The target is a core-binding (CB) domain-containing protein from Enterocloster, possibly a single domain of it: MIKEFVNYISSKEASDDTIKDYQLALNKIESDCNQDLNNISQDTLKEYIHRMKSAGLTLTTVKHRFYILLAYYKWAVASKYIDVNPVEGIMSEVDKWYAMA

The starting binder is a 125-residue nanobody: DVQLVESGGGLVQPGGSLRLSCAASGRTRGLFAMGWFRQAPGKEREFVVAIPVLFDDFDAVSLEGRFTISRDNAKNTVYLQINSLRPEDTAVYYCASIRRLPSLFSWSVEDVDYWGQGTLVTVSS

Both chains are numbered sequentially, without an antibody numbering scheme. The site is largely helical. The binder's CDR1 meets target Glu13, Thr18 and Tyr22, CDR2 spans from target Tyr8, Ile9 and Lys12 to Tyr67, Leu70, Ala71 and Lys74, and CDR3 rests on target Asp21, Tyr22, Lys63 and Tyr67. All structures and binding effects described here are computed, not measured. Each step makes substitutions in the parent, the best binder so far, and is judged against it.

## Step 1: positions 54 and 57

L54M with D57S is predicted to be severely damaging. In the parent's CDR2, Leu54 lies against target Lys12 and Ala14, and Asp57 against target Lys74. The substitutions remove a branched side chain and a negative charge, and the variant cannot be placed reliably on the target.

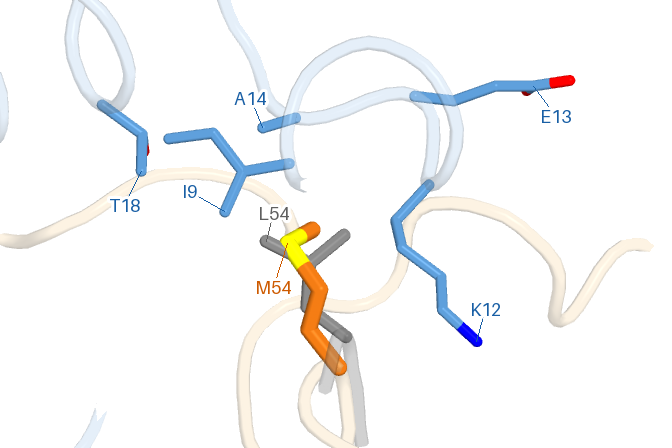
L54M near target Lys12 and Ala14, with the old side chain in gray, the new one in orange and target residues in blue. In every panel, a dashed line is a polar contact in that particular model; the text follows the consensus of the predictions, so the two can differ.

## Step 2: positions 56, 58 and 105

With D56Y, F58L and F105M, predicted binding is far weaker. Binder Asp56 forms a salt bridge with target Lys12, which tyrosine cannot replace, while the rings of Phe58 and Phe105 both lean on target Tyr67. No dependable pose emerges to separate these changes.

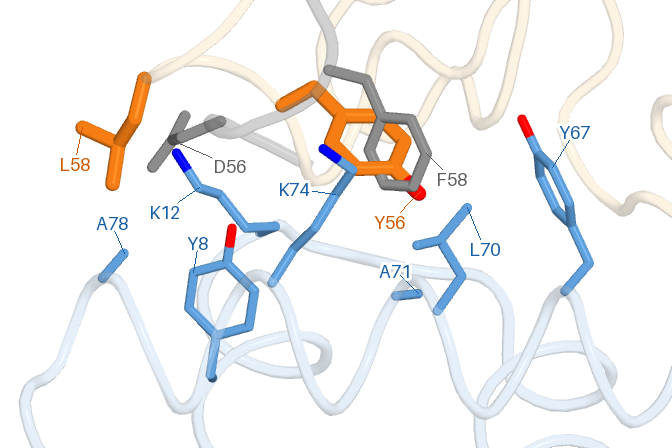
F58L and D56Y laid onto the parent's pose, with target Tyr8, Lys12, Tyr67 and Lys74.

## Step 3: positions 29 and 54

R29K and L54F together are predicted to be damaging. In CDR1, Lys29 still touches target Glu13 but lacks arginine's salt bridge to it and hydrogen bond to the target Ser11 backbone. Phe54 additionally reaches target Ile9, while binder Asp56 loses its bonds to target Tyr8 and Lys12. The lost polar contacts may outweigh the extra packing.

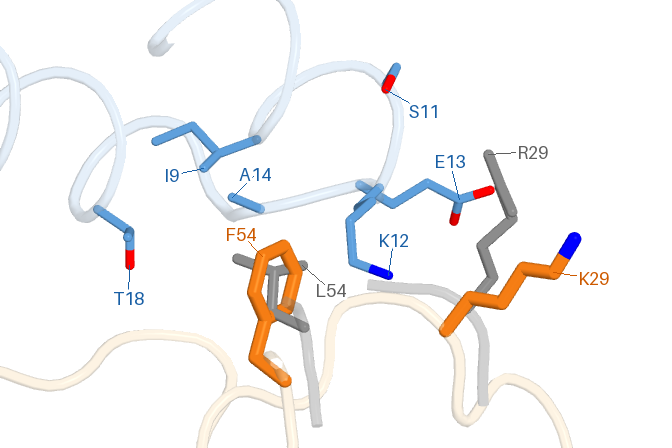
L54F and R29K beside target Ile9, Ser11, Lys12 and Glu13.

## Step 4: positions 32 and 57

Combining F32I with D57S gives much weaker predicted binding. The parent's Phe32 covers target Thr18 and Tyr22, where isoleucine would offer no flat aromatic face. The variant has no trustworthy pose, and D57S, shared with step 1, could equally be responsible.

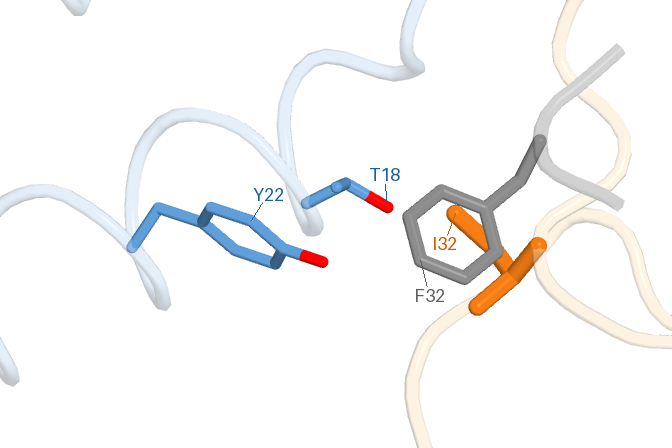
F32I next to target Thr18 and Tyr22.

## Step 5: positions 99 and 102

The CDR3 pair R99L and P102N is predicted to be highly damaging. Binder Arg99 only grazes target Ser15 and Thr18, whereas Pro102 sits on target Asp21 and Tyr22. Losing a charge and a rigid proline might unsettle the loop, but the modelled complex is too uncertain to tell.

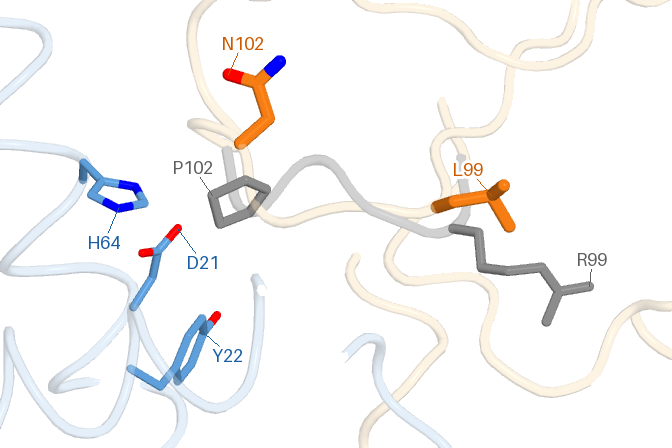
P102N and R99L, with target Asp21, Tyr22 and His64.

## Step 6: positions 58 and 103

F58M with S103W is predicted to be advantageous, and the variant becomes the parent. Met58 keeps phenylalanine's contacts with target Tyr67, Leu70, Ala71 and Lys74, perhaps fitting more easily because it is flexible. Binder Ser103 had no stable partner, whereas Trp103 meets target His64, as Phe105 now does too. These gains come despite the loss of binder Asp56's backbone hydrogen bond to target Tyr8.

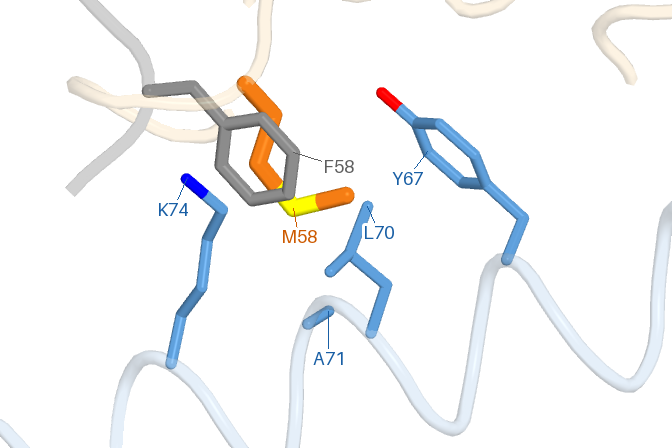
F58M among target Tyr67, Leu70, Ala71 and Lys74.

## Step 7: positions 52 and 103

After P52L and W103S, predicted binding is far weaker. Pro52 in CDR2 rests on target Tyr67, but leucine leaves it and merely brushes target Tyr22. Ser103 gives up target His64, and binder Arg100 and Pro102 lose contacts with target Ser15 and Thr18, respectively. Both loops seem less well seated.

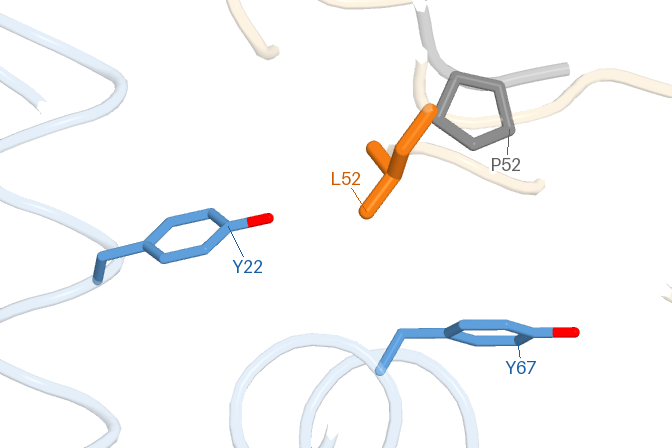
P52L near target Tyr22 and Tyr67.

## Step 8: positions 102 and 103

Introducing P102K and W103N makes predicted binding stronger, and both are carried forward. Lys102 abandons proline's packing on target Thr18 and Asp21 and hardly touches the target. Asn103 retains target His64 and adds a hydrogen bond to the target Thr60 backbone, suggesting that a small amide can serve in place of a large ring. In CDR2, Asp57 gains a salt bridge with target Lys74, and Asp59 a backbone hydrogen bond to target Tyr67.

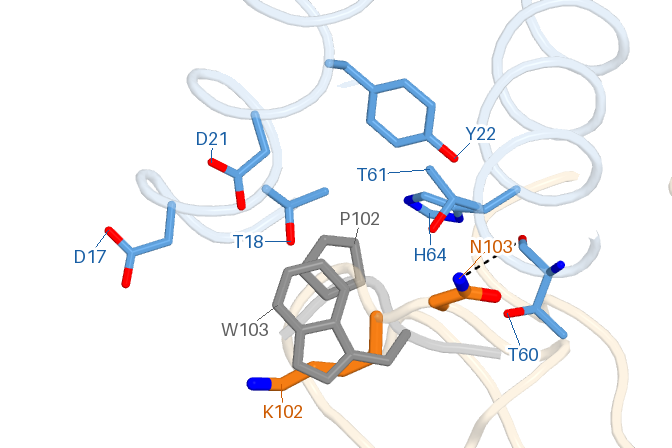
P102K and W103N, with target Thr18, Asp21, Thr60 and His64.

## Step 9: positions 52 and 58

P52L paired with M58F is predicted to be damaging. Both new side chains touch the same target residues as the old ones, so their own contacts explain little. However, binder Asp57 and Asp59 lose their bonds to target Lys74 and Tyr67, which may reflect a small displacement of CDR2.

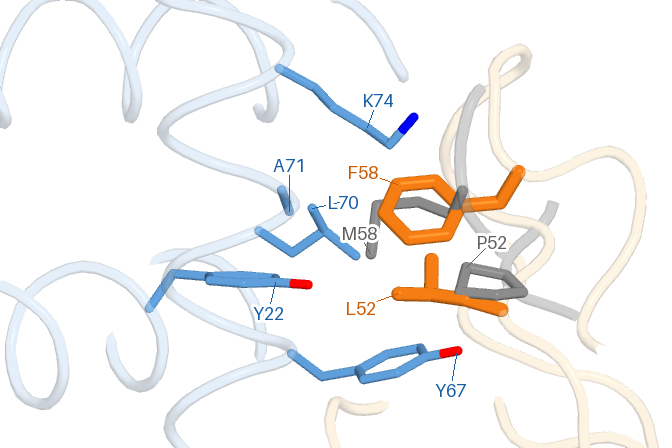
M58F and P52L against target Tyr67, Leu70, Ala71 and Lys74.

## Step 10: positions 32, 59 and 98

Together, F32Y, D59E and I98T are predicted to be advantageous and define the new parent. Tyr32 stays on target Tyr22, Glu59 preserves the backbone hydrogen bond to target Tyr67, and position 98 remains without steady target contact. The benefit may be indirect: binder Leu54 and Arg99 gain backbone hydrogen bonds to target Lys12 and Thr18, although Asp57 loses its salt bridge. No single substitution can be credited.

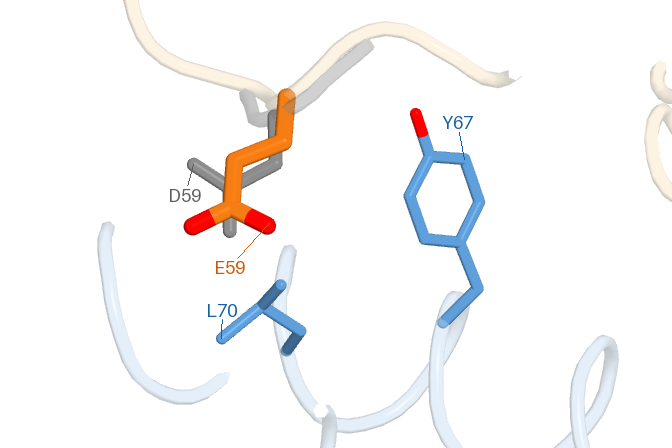
D59E beside target Tyr67 and Leu70.

## Step 11: positions 52 and 54

Predicted binding is weaker with P52V and L54A. Val52 still meets target Tyr67, but Ala54 scarcely reaches target Lys12 and Ala14, and the backbone hydrogen bond to Lys12 disappears. Neighbouring binder Phe55 loses target Phe5 and Tyr8, and Met58 loses target Lys74, consistent with a looser CDR2.

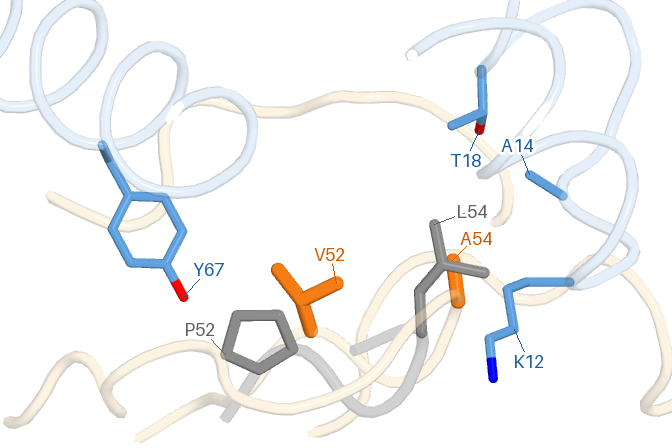
L54A and P52V, with target Lys12, Ala14 and Tyr67.

## Step 12: positions 53, 58 and 103

V53T, M58F and N103S are jointly predicted to be very damaging. Position 53 has no steady target contact either way, and Phe58 keeps methionine's partners. The shorter Ser103 loses the bond to target Thr60 and most of its contact with target His64. Backbone hydrogen bonds from binder Leu54, Glu59 and Arg99 also vanish, so the cost is probably distributed.

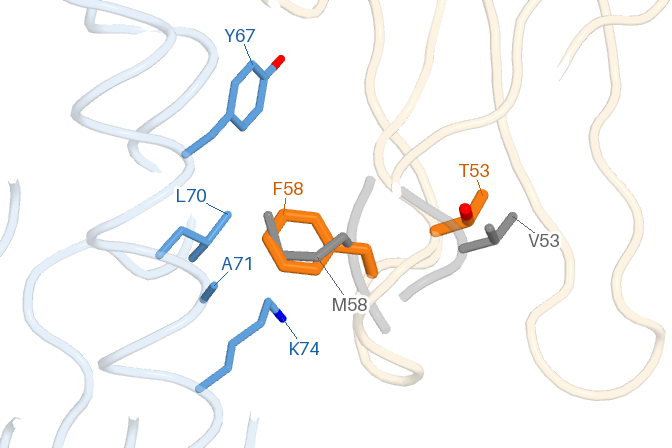
M58F and V53T, with target Tyr67, Leu70, Ala71 and Lys74.

## Step 13: positions 55 and 105

F55Q with F105G leaves predicted binding far weaker. The parent's Phe55 occupies a hydrophobic pocket of target Phe5, Tyr8, Ile9, Tyr22 and Ala71, while Phe105 covers target Thr60, Lys63, His64, Tyr67 and Met91. A polar amide and a residue with no side chain are unlikely to replace these rings, and no convincing pose is found.

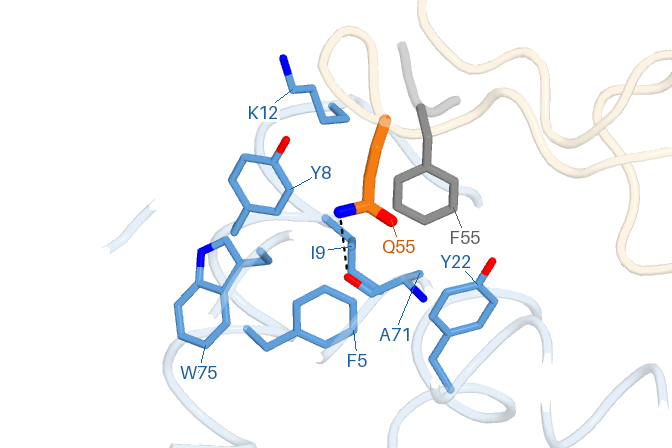
F55Q among target Phe5, Tyr8, Ile9, Tyr22 and Ala71.

## Step 14: positions 55 and 106

The substitutions F55I and S106Y are predicted to be strongly damaging. Ile55 keeps target Phe5, Ile9 and Ala71 but misses Tyr8 and Tyr22, suggesting that hydrophobicity alone does not satisfy this pocket. Binder Ser106 skims target Thr60, and the larger Tyr106 finds no lasting partner.

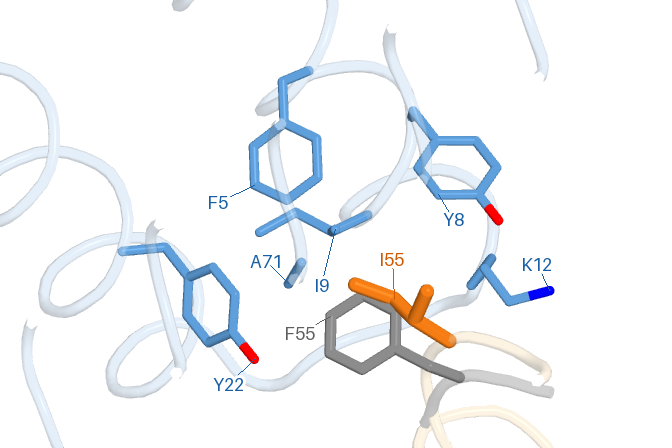
F55I, with target Phe5, Tyr8, Ile9, Tyr22 and Ala71.

## Step 15: positions 58, 101 and 105

With M58W, L101Y and F105Y, predicted binding falls sharply. Tyr101 keeps leucine's contacts with target Thr18, Asp21, Tyr22 and His64, adding Ile68 and a hydrogen bond to His64. However, Trp58 loses target Tyr67 and Leu70, and Tyr105 loses target His64 and Met91. The larger side chains may fit these surfaces poorly.

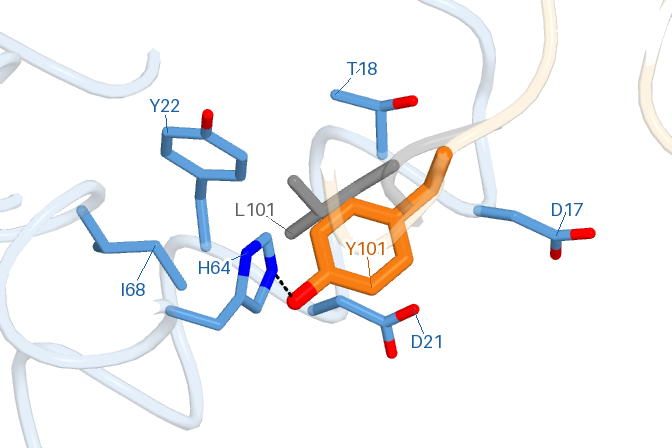
L101Y near target Thr18, Asp21, Tyr22, His64 and Ile68.

## Step 16: positions 54, 99 and 105

L54V, R99Y and F105R in combination are predicted to be severely damaging. The parent's Leu54 and Arg99 make backbone hydrogen bonds to target Lys12 and Thr18, and Arg105 would bring a positive charge near target Lys63. Repulsion is plausible, but no reliable pose is available to confirm it.

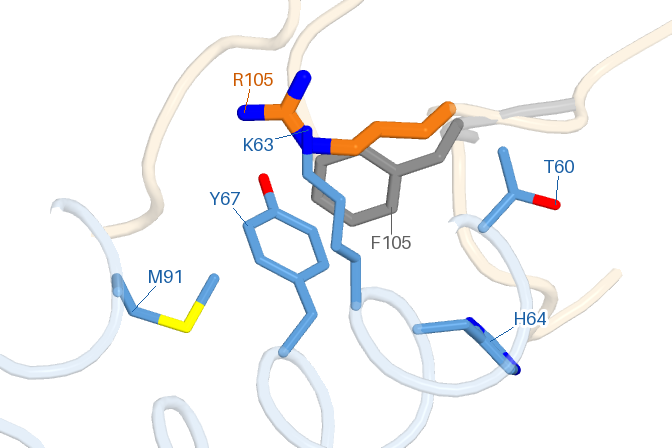
F105R laid onto the parent's pose, with target Lys63, His64, Tyr67 and Met91.

## Step 17: positions 54 and 105

L54V with F105W gives weaker predicted binding. Trp105 retains all of phenylalanine's partners, while the shorter Val54 keeps target Ala14 but loses the hydrogen bond to target Lys12. Binder Leu101 also loses its packing on target Thr18. New polar contacts, including a salt bridge from binder Asp56 to target Lys12, apparently do not compensate.

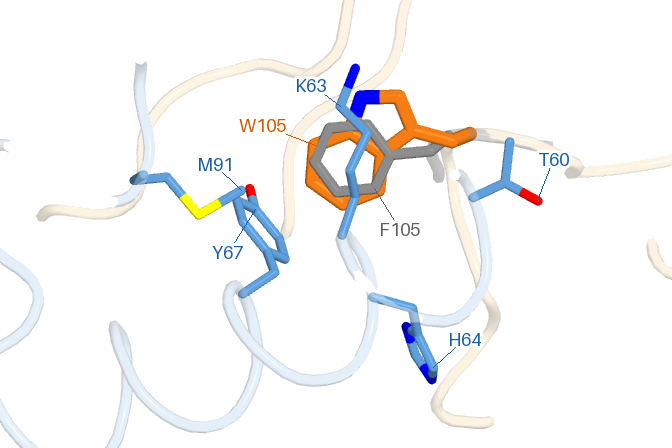
F105W against target Thr60, Lys63, His64, Tyr67 and Met91.

## Step 18: positions 29, 52 and 105

The set R29F, P52F and F105H is predicted to be highly damaging. Phe29 cannot form arginine's salt bridge with target Glu13, Phe52 adds bulk beside target Tyr67, and His105 offers a smaller, more polar ring. The binder's placement is uncertain, leaving their individual effects unresolved.

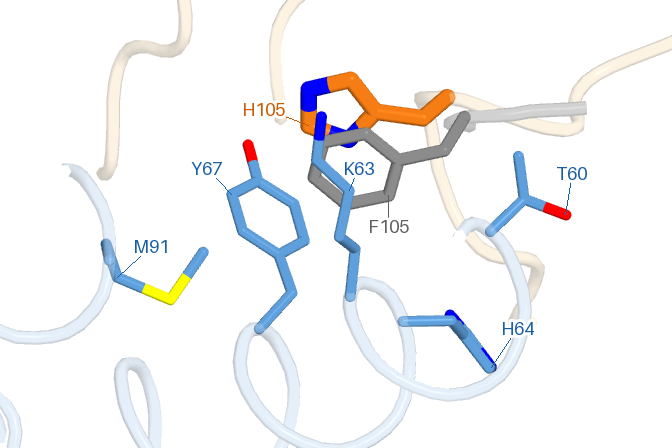
F105H laid onto the parent's pose, with target Lys63, His64, Tyr67 and Met91.

## Step 19: positions 101 and 103

For L101Y with N103L, predicted binding is much weaker. Tyr101 again adds a hydrogen bond to target His64. Leu103 touches target Thr60 and His64 but has no amide to bond to the Thr60 backbone, and binder Phe105 loses both of those residues. Crowding around target His64 is one possible explanation.

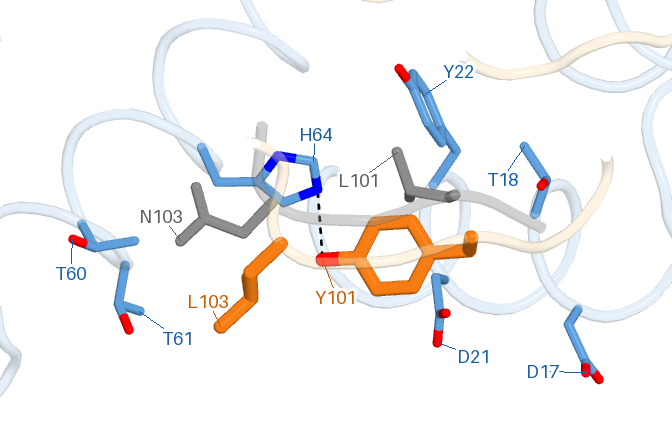
L101Y and N103L, with target Thr18, Tyr22, Thr60 and His64.

## The resulting design

The best design is that of step 10, which differs from the start by F32Y, F58M, D59E, I98T, P102K and S103N. Its predicted binding is far stronger than the starting nanobody's, and its interface is modelled with confidence.

Its sequence is: DVQLVESGGGLVQPGGSLRLSCAASGRTRGLYAMGWFRQAPGKEREFVVAIPVLFDDMEAVSLEGRFTISRDNAKNTVYLQINSLRPEDTAVYYCASTRRLKNLFSWSVEDVDYWGQGTLVTVSS

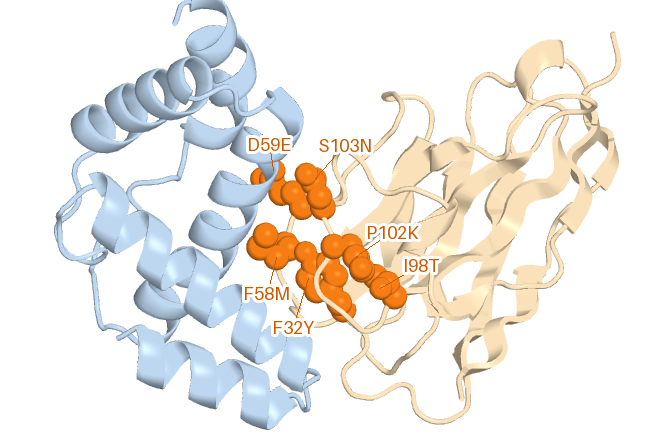
The final complex, with the target in pale blue, the binder in pale orange and side chains that differ from the start as orange spheres.

## What the target asks of a binder

Because substitutions always came in groups, preferences at single positions remain inferences. The predictions favor two aromatic anchors: binder Phe55 in the pocket between target Phe5, Tyr8, Ile9 and Tyr22, and Phe105 across target Lys63, His64, Tyr67 and Met91. Around them, they favor compact Pro52 and flexible Met58 on target Tyr67, Leu54 by target Ala14, an aromatic residue at 32 on target Tyr22, and Leu101 between target Thr18 and His64.

The favored polar contacts are binder Asn103 to the target Thr60 backbone, Arg29 to target Glu13, and Arg100, never varied, to target Asp17 and Asp21. Backbone hydrogen bonds from binder positions 54, 59, 99 and 101 complete the interface.

The predictions argue against removing either anchor ring, replacing Pro52, resizing Leu54, enlarging the side chains at 58 or 101, or exchanging Asn103 for serine or leucine. An added contact is no guarantee of stronger predicted binding when neighbouring ones are lost.